How can a binder cover a patch of prolines and other greasy side chains while also suiting the arginines, glutamate and polar backbone groups among them? That is the problem posed by this site, built from strands and loops, on a DUF1651 domain-containing protein from Cyanobacteriota.

Target sequence: MAETFWLVRRRQDGGCDFVSFAPAPDRVEMREGSHLPPQMPLLKRRSWLPQAEAERQSQRLQREAGFRCSEPLF

Starting nanobody (VHH) sequence: QLQLVESGGGLVQAGGSMRLSCAASGSILNSVMGWHRQAPGKQRELVAAISNVNIWYDDSVKGRFTISRDNTKNTVYLQMNSLKVEDTAVYYCARTTMGEGGVETYWGQGTQVTVSS

This is the structural model for those sequences.
Amino acid sequence: MAETFWLVRRRQDGGCDFVSFAPAPDRVEMREGSHLPPQMPLLKRRSWLPQAEAERQSQRLQREAGFRCSEPLF
Amino acid sequence: QLQLVESGGGLVQAGGSMRLSCAASGSILNSVMGWHRQAPGKQRELVAAISNVNIWYDDSVKGRFTISRDNTKNTVYLQMNSLKVEDTAVYYCARTTMGEGGVETYWGQGTQVTVSS
Repeated sequence: MAETFWLVRRRQDGGCDFVSFAPAPDRVEMREGSHLPPQMPLLKRRSWLPQAEAERQSQRLQREAGFRCSEPLF
Repeated sequence: QLQLVESGGGLVQAGGSMRLSCAASGSILNSVMGWHRQAPGKQRELVAAISNVNIWYDDSVKGRFTISRDNTKNTVYLQMNSLKVEDTAVYYCARTTMGEGGVETYWGQGTQVTVSS
């Protein structure tokens, strides 16, 4: 993946969960968090993964956890 | 450094309308923008938020307030209709974005809204 890529799962309370994948040298930075109003967005976890593992995690999140491709939340 | 400038506040009678503006010195496209308010003696509370993904309103303002944005002007608006005395507060614009060290929030100086009976 050549650009930062975002997955979002909408919540019934009007907020959302997010995962983004940002390219870095020889790896991909995976960022996980949520926007749970009335709180502003929170970053919960940052991980650095090989490209192949990032692709597998992206596919799993979309297939199994209800995440969908999205424009950047922020 | 990003700057946020609120405008549009003032005095209005209950039942009236008012539109607040928040002009940013840079792009708001990849940001969660929020309007917060702080009434005398109370804690600051989020009233409405807008992002590329969602729009959210506090239950106390649903149906009366509308948040919107103009990305070409880097400006966020809060249209306030059917105003109540309880809406009296200083209204603050906030911008939340992802910085190098994590999530960052920037605040404006606020604009006073006073609703008279």

All structures and binding effects here are predicted by a model; none is measured in an experiment. Each mutant is made from, and compared with, the parent sequence, meaning the best design so far. Changes are always in the binder, whose binding loops are CDR1, CDR2 and CDR3.

What does N52R do in CDR2, where N52 rests against target E71 and hydrogen-bonds to the backbone of target P72?

Result: The mutant is far less likely to bind, by the model, which cannot place it reliably. Arginine may be too long to reproduce the close backbone bond of asparagine.

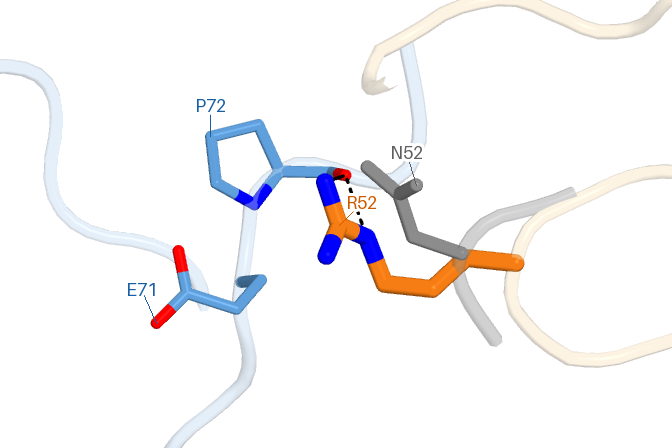
N52R beside target E71 and P72, with the old side chain gray, the new one orange and target residues blue. Here and below, any dashes link polar atoms that lie close in one sampled model; the text goes by what most predictions agree on, which may be fewer bonds.

What if V32M in CDR1 is paired with V53E in CDR2? V32 touches target M40, P41 and L73, while V53 touches target V8 and L73 and hydrogen-bonds through its backbone to target R10.

Result: Predicted affinity is about the same, and the parent sequence stays. M32 meets target H35, P41 and F74, while E53 only grazes target E71. Binder M98 and V103 gain contact with target F18 and P41, respectively, and binder N54 loses its bond to target G14. Gains and losses may cancel.

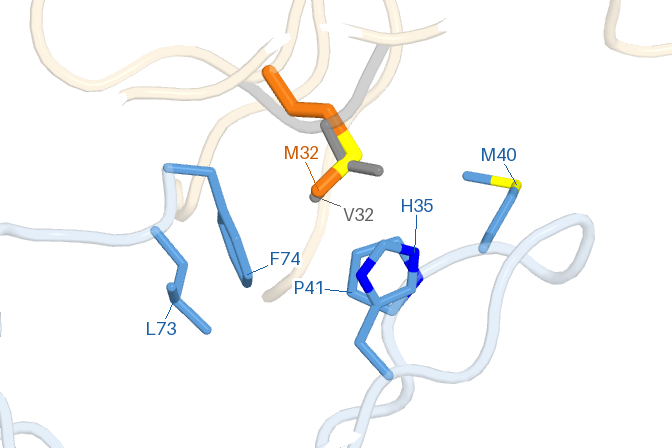
V32M with target H35, M40, P41, L73 and F74.

How does N52R fare alongside E100D in CDR3? N52 contacts target E71 and P72, and the backbone of E100 hydrogen-bonds to target R46.

Result: The modelled interface deteriorates sharply, leaving no dependable arrangement. N52R does this alone too, so the effect of E100D cannot be read.

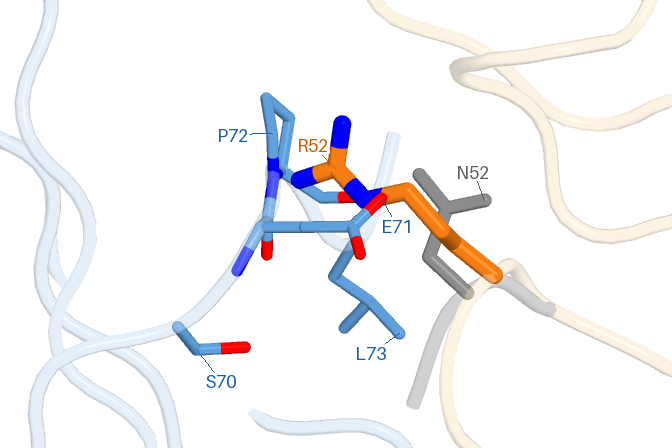
N52R laid onto the parent's pose, with target S70, E71, P72 and L73.

What comes of N54G in CDR2 with T97K in CDR3? N54 hydrogen-bonds to the backbone of target G14, and T97 just brushes target F74.

Result: Predicted affinity is higher, and both changes enter the parent sequence. G54 lightly touches target R10, and K97 remains marginal to target F74, so contacts do not explain the gain. Glycine might ease the CDR2 turn, but neither change can be credited separately.

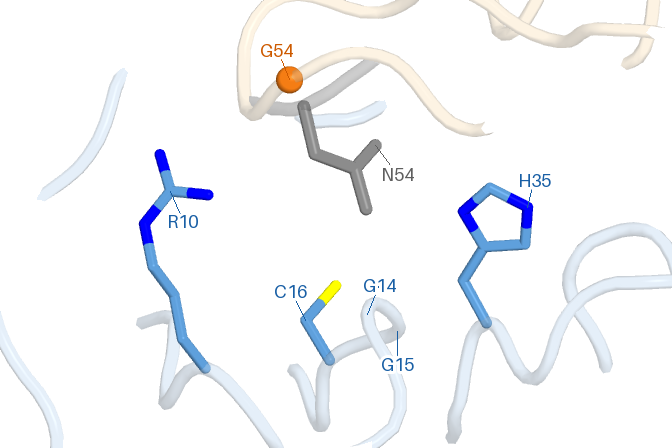
N54G with target R10, G14, G15, C16 and H35.

What is the effect of K97N, at a lysine that only skims target F74?

Result: By the model, binding is less likely, so K97 stays. N97 makes similarly faint contact, which leaves the loss unexplained.

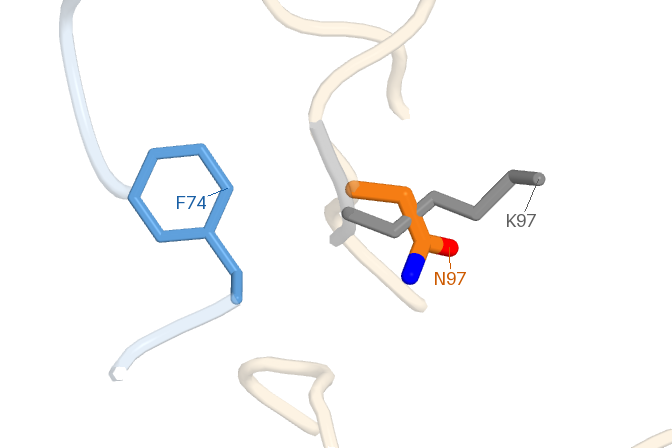
K97N beside target F74.

What happens when V32L joins T96A in CDR3? V32 lies against target M40, P41 and L73, and T96 against P41.

Result: The modelled interface deteriorates. L32 meets target H35 and P41, A96 still touches P41, and binder framework residue L46 loses contact with target M40. Looser packing around this target loop is a possible cause, though this mutant alone cannot separate the changes.

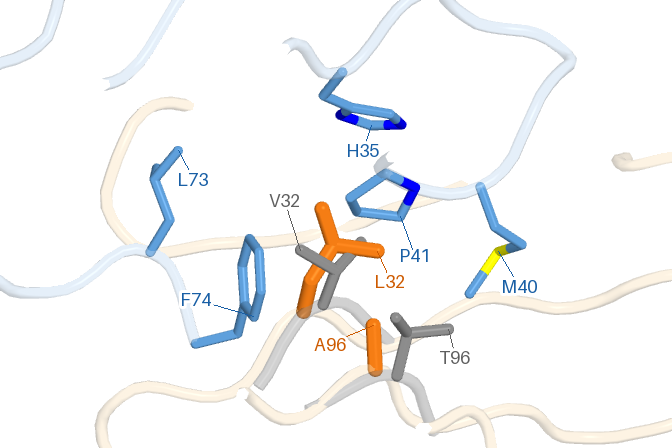
V32L and T96A with target H35, M40, P41, L73 and F74.

How does the model treat W56F in CDR2, where tryptophan sits against target P37 and P38?

Result: Predicted affinity is much lower, and no trustworthy complex emerges. Proline rings pack well on aromatic faces, and phenylalanine is probably too small to cover this pair as tryptophan does.

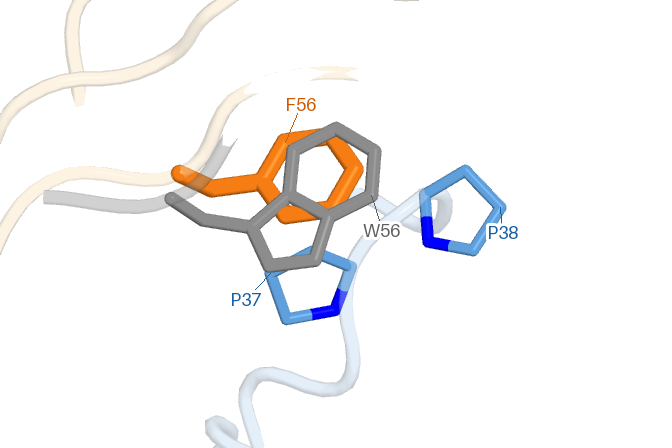
W56F beside target P37 and P38.

What about G101D, at a CDR3 glycine that scarcely reaches target R46?

Result: The modelled interface improves, and D101 is carried forward. It too makes little contact with target R46. A negative charge near that arginine may attract it at a distance, although no salt bridge appears.

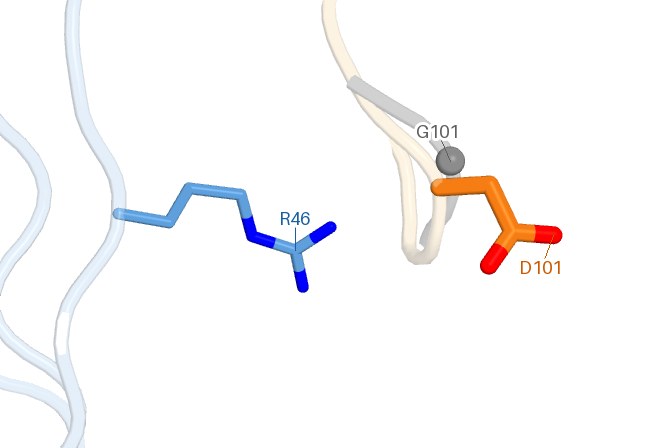
G101D beside target R46.

What do S31T in CDR1 and N52G do together? S31 grazes target L73 and F74, while N52 touches target E71 and bonds to the backbone of target P72.

Result: This mutant is less likely to bind, by the model. T31 forms a backbone-to-backbone hydrogen bond with target L73 and binder V103 reaches target L42, but G52 merely brushes target R10. Losing the asparagine's contacts plausibly outweighs these additions, though neither change is isolated.

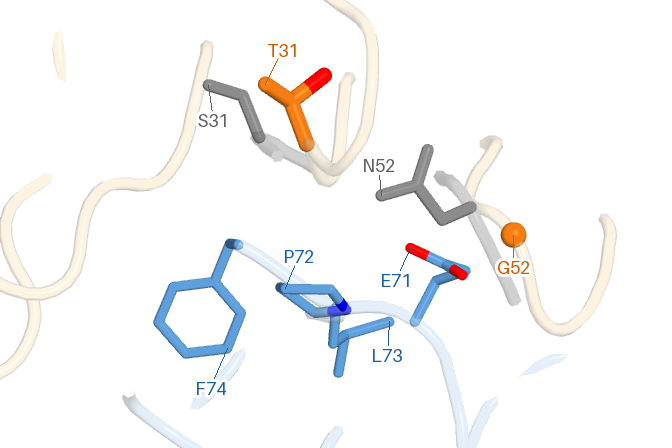
N52G and S31T with target E71, P72, L73 and F74.

What follows from N30L in CDR1, where asparagine leans on target P72 and F74?

Result: Predicted affinity is lower. L30 touches the same residues, and binder V103 picks up target L42, so the contacts offer no clear cause. Asparagine may better support the shape of the loop.

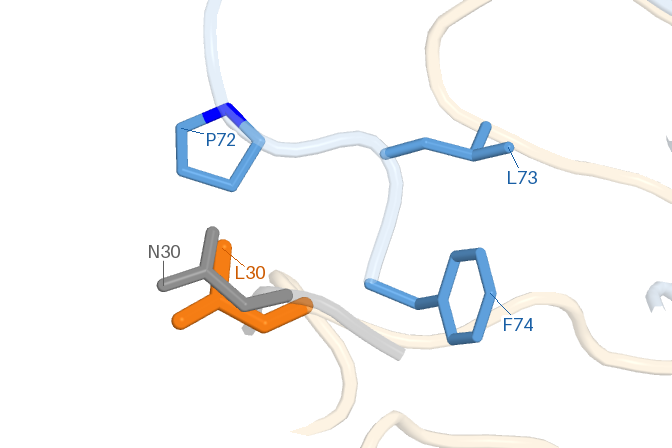
N30L with target P72, L73 and F74.

And N30S combined with K97V? N30 contacts target P72 and F74, while K97 sits at the fringe of F74.

Result: The modelled interface deteriorates. S30 keeps target F74 but loses P72, V97 stays peripheral, and binder V32 gains contact with target F74. Serine may be too short to stand in for asparagine.

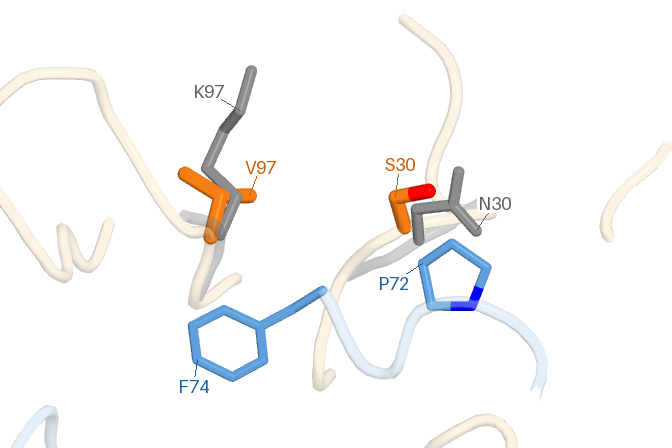
N30S and K97V with target P72 and F74.

What does K97V do alone, at that same light contact with target F74?

Result: Predicted affinity is essentially unchanged, and the parent sequence keeps K97. V97 hardly touches target F74, which binder V32 again reaches. This points to N30S as the cause of the previous loss, and suggests that position 97 does not need a positive charge.

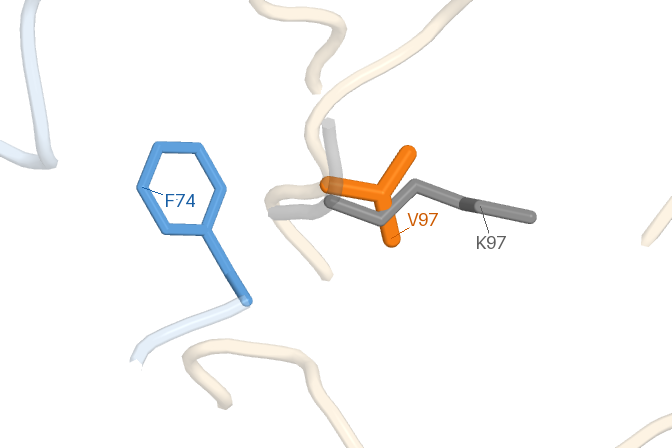
K97V beside target F74.

How do S51R in CDR2 and V103I in CDR3 fare as a pair? S51 just reaches target L73, and V103 rests on target F74.

Result: Binding becomes far less likely, by the model, which finds no convincing placement. Arginine may crowd the space around position 51, but either change could be responsible.

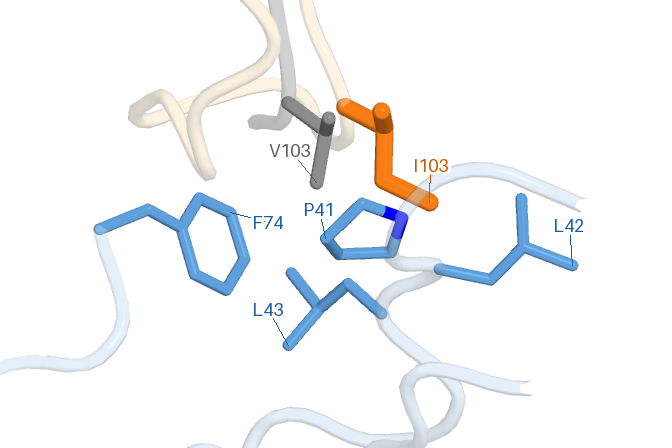
V103I laid onto the parent's pose, with target P41, L42, L43 and F74.

What if V103L alone replaces the valine resting on target F74?

Result: The modelled interface deteriorates greatly. Yet L103 touches target P41, L42, L43 and F74, binder S31 gains a backbone-to-backbone bond with target L73, and binder V32 reaches target F74. These added contacts do not explain the loss; perhaps a larger side chain strains the fit of CDR3.

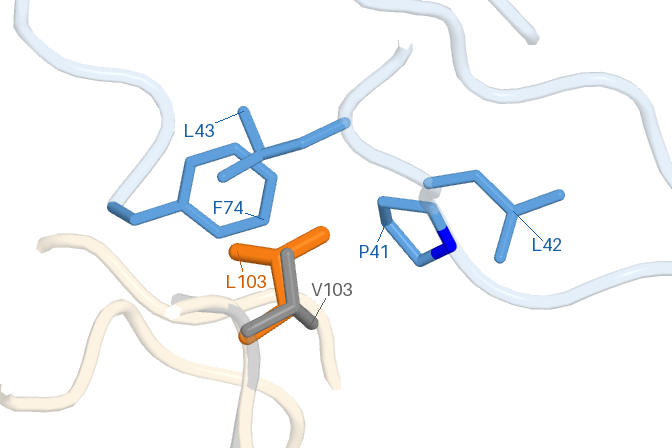
V103L with target P41, L42, L43 and F74.

What does S51F do at the serine that lightly touches target L73?

Result: Predicted affinity is far lower, with no reliable bound structure. Both mutants with a bulky residue here fare badly, suggesting that there is room only for a small one.

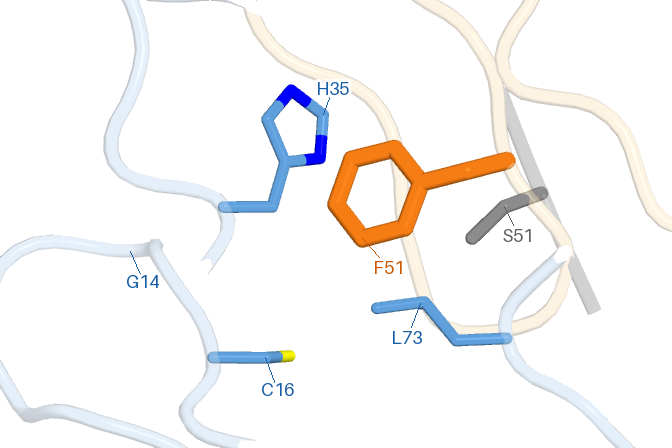
S51F with target G14, C16, H35 and L73.

How does V32L behave by itself, replacing a valine that contacts target M40, P41 and L73?

Result: The mutant is more likely to bind, by the model, and becomes the parent sequence. L32 lies against target H35 and P41, and binder V103 also reaches P41, while binder H36 and L46 lose contact with target M40. Leucine's longer reach toward target H35 may improve the fit. The earlier paired loss now implicates T96A, although that mutant also lacks D101.

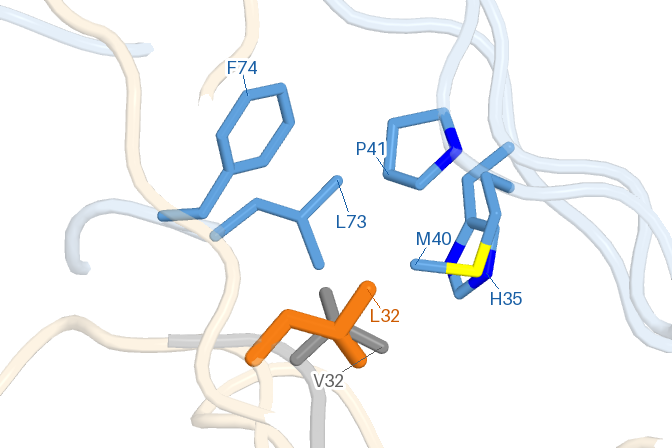
V32L with target H35, M40, P41, L73 and F74.

What does N52R do in this parent sequence, where N52 still touches target E71 and bonds to the backbone of target P72?

Result: Predicted affinity is lower, so N52 stays. R52 contacts both residues and forms a salt bridge with target E71, but the backbone bond is gone. Binder V53 also loses target V8, and binder V103 loses target P41. The charge pair apparently cannot repay the disturbed fit.

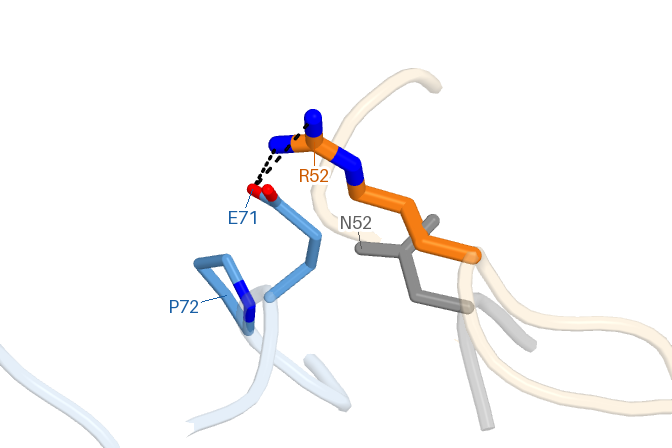
N52R beside target E71 and P72.

Which design ranks best overall? It carries V32L, N54G, T97K and G101D. Its predicted affinity is far higher than that of the start, and the model has moderate confidence in its interface.

Final sequence: QLQLVESGGGLVQAGGSMRLSCAASGSILNSLMGWHRQAPGKQRELVAAISNVGIWYDDSVKGRFTISRDNTKNTVYLQMNSLKVEDTAVYYCARTKMGEDGVETYWGQGTQVTVSS

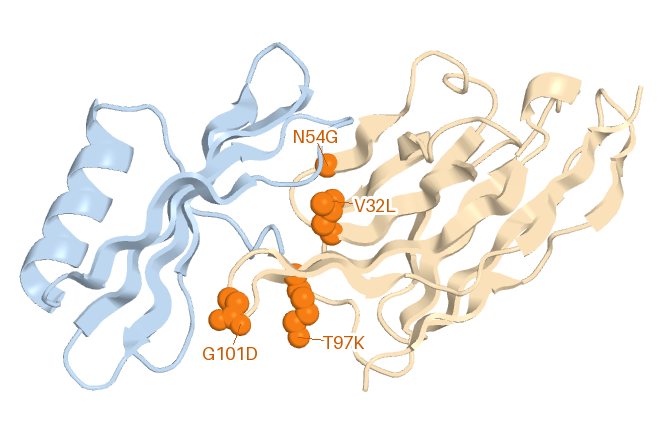
The whole final complex, with the target pale blue, the binder pale orange and side chains that differ from the start as orange spheres.

What does this target want from a binder? The predictions favor closely sized side chains against its proline-rich loops: tryptophan at 56 on target P37 and P38, leucine at 32 on target H35 and P41, valine at 103 on target P41 and F74, and probably threonine at 96 on target M40 and P41. Binder V53 and M98 add further packing, though neither is tested alone.

Among polar residues, they favor asparagine at 52 for its bond to the backbone of target P72, asparagine at 30 against that same proline, and aspartate at 101 near target R46, which the backbone of binder E100 also engages. Glycine at 54 is supported only as part of a pair, and position 97 accepts lysine or valine better than asparagine.

The predictions disfavor bulk at 51, arginine at 52, a smaller ring at 56, leucine at 30 or 103, and probably serine at 30. In these models, extra contacts or a new salt bridge are not enough by themselves to make a better design.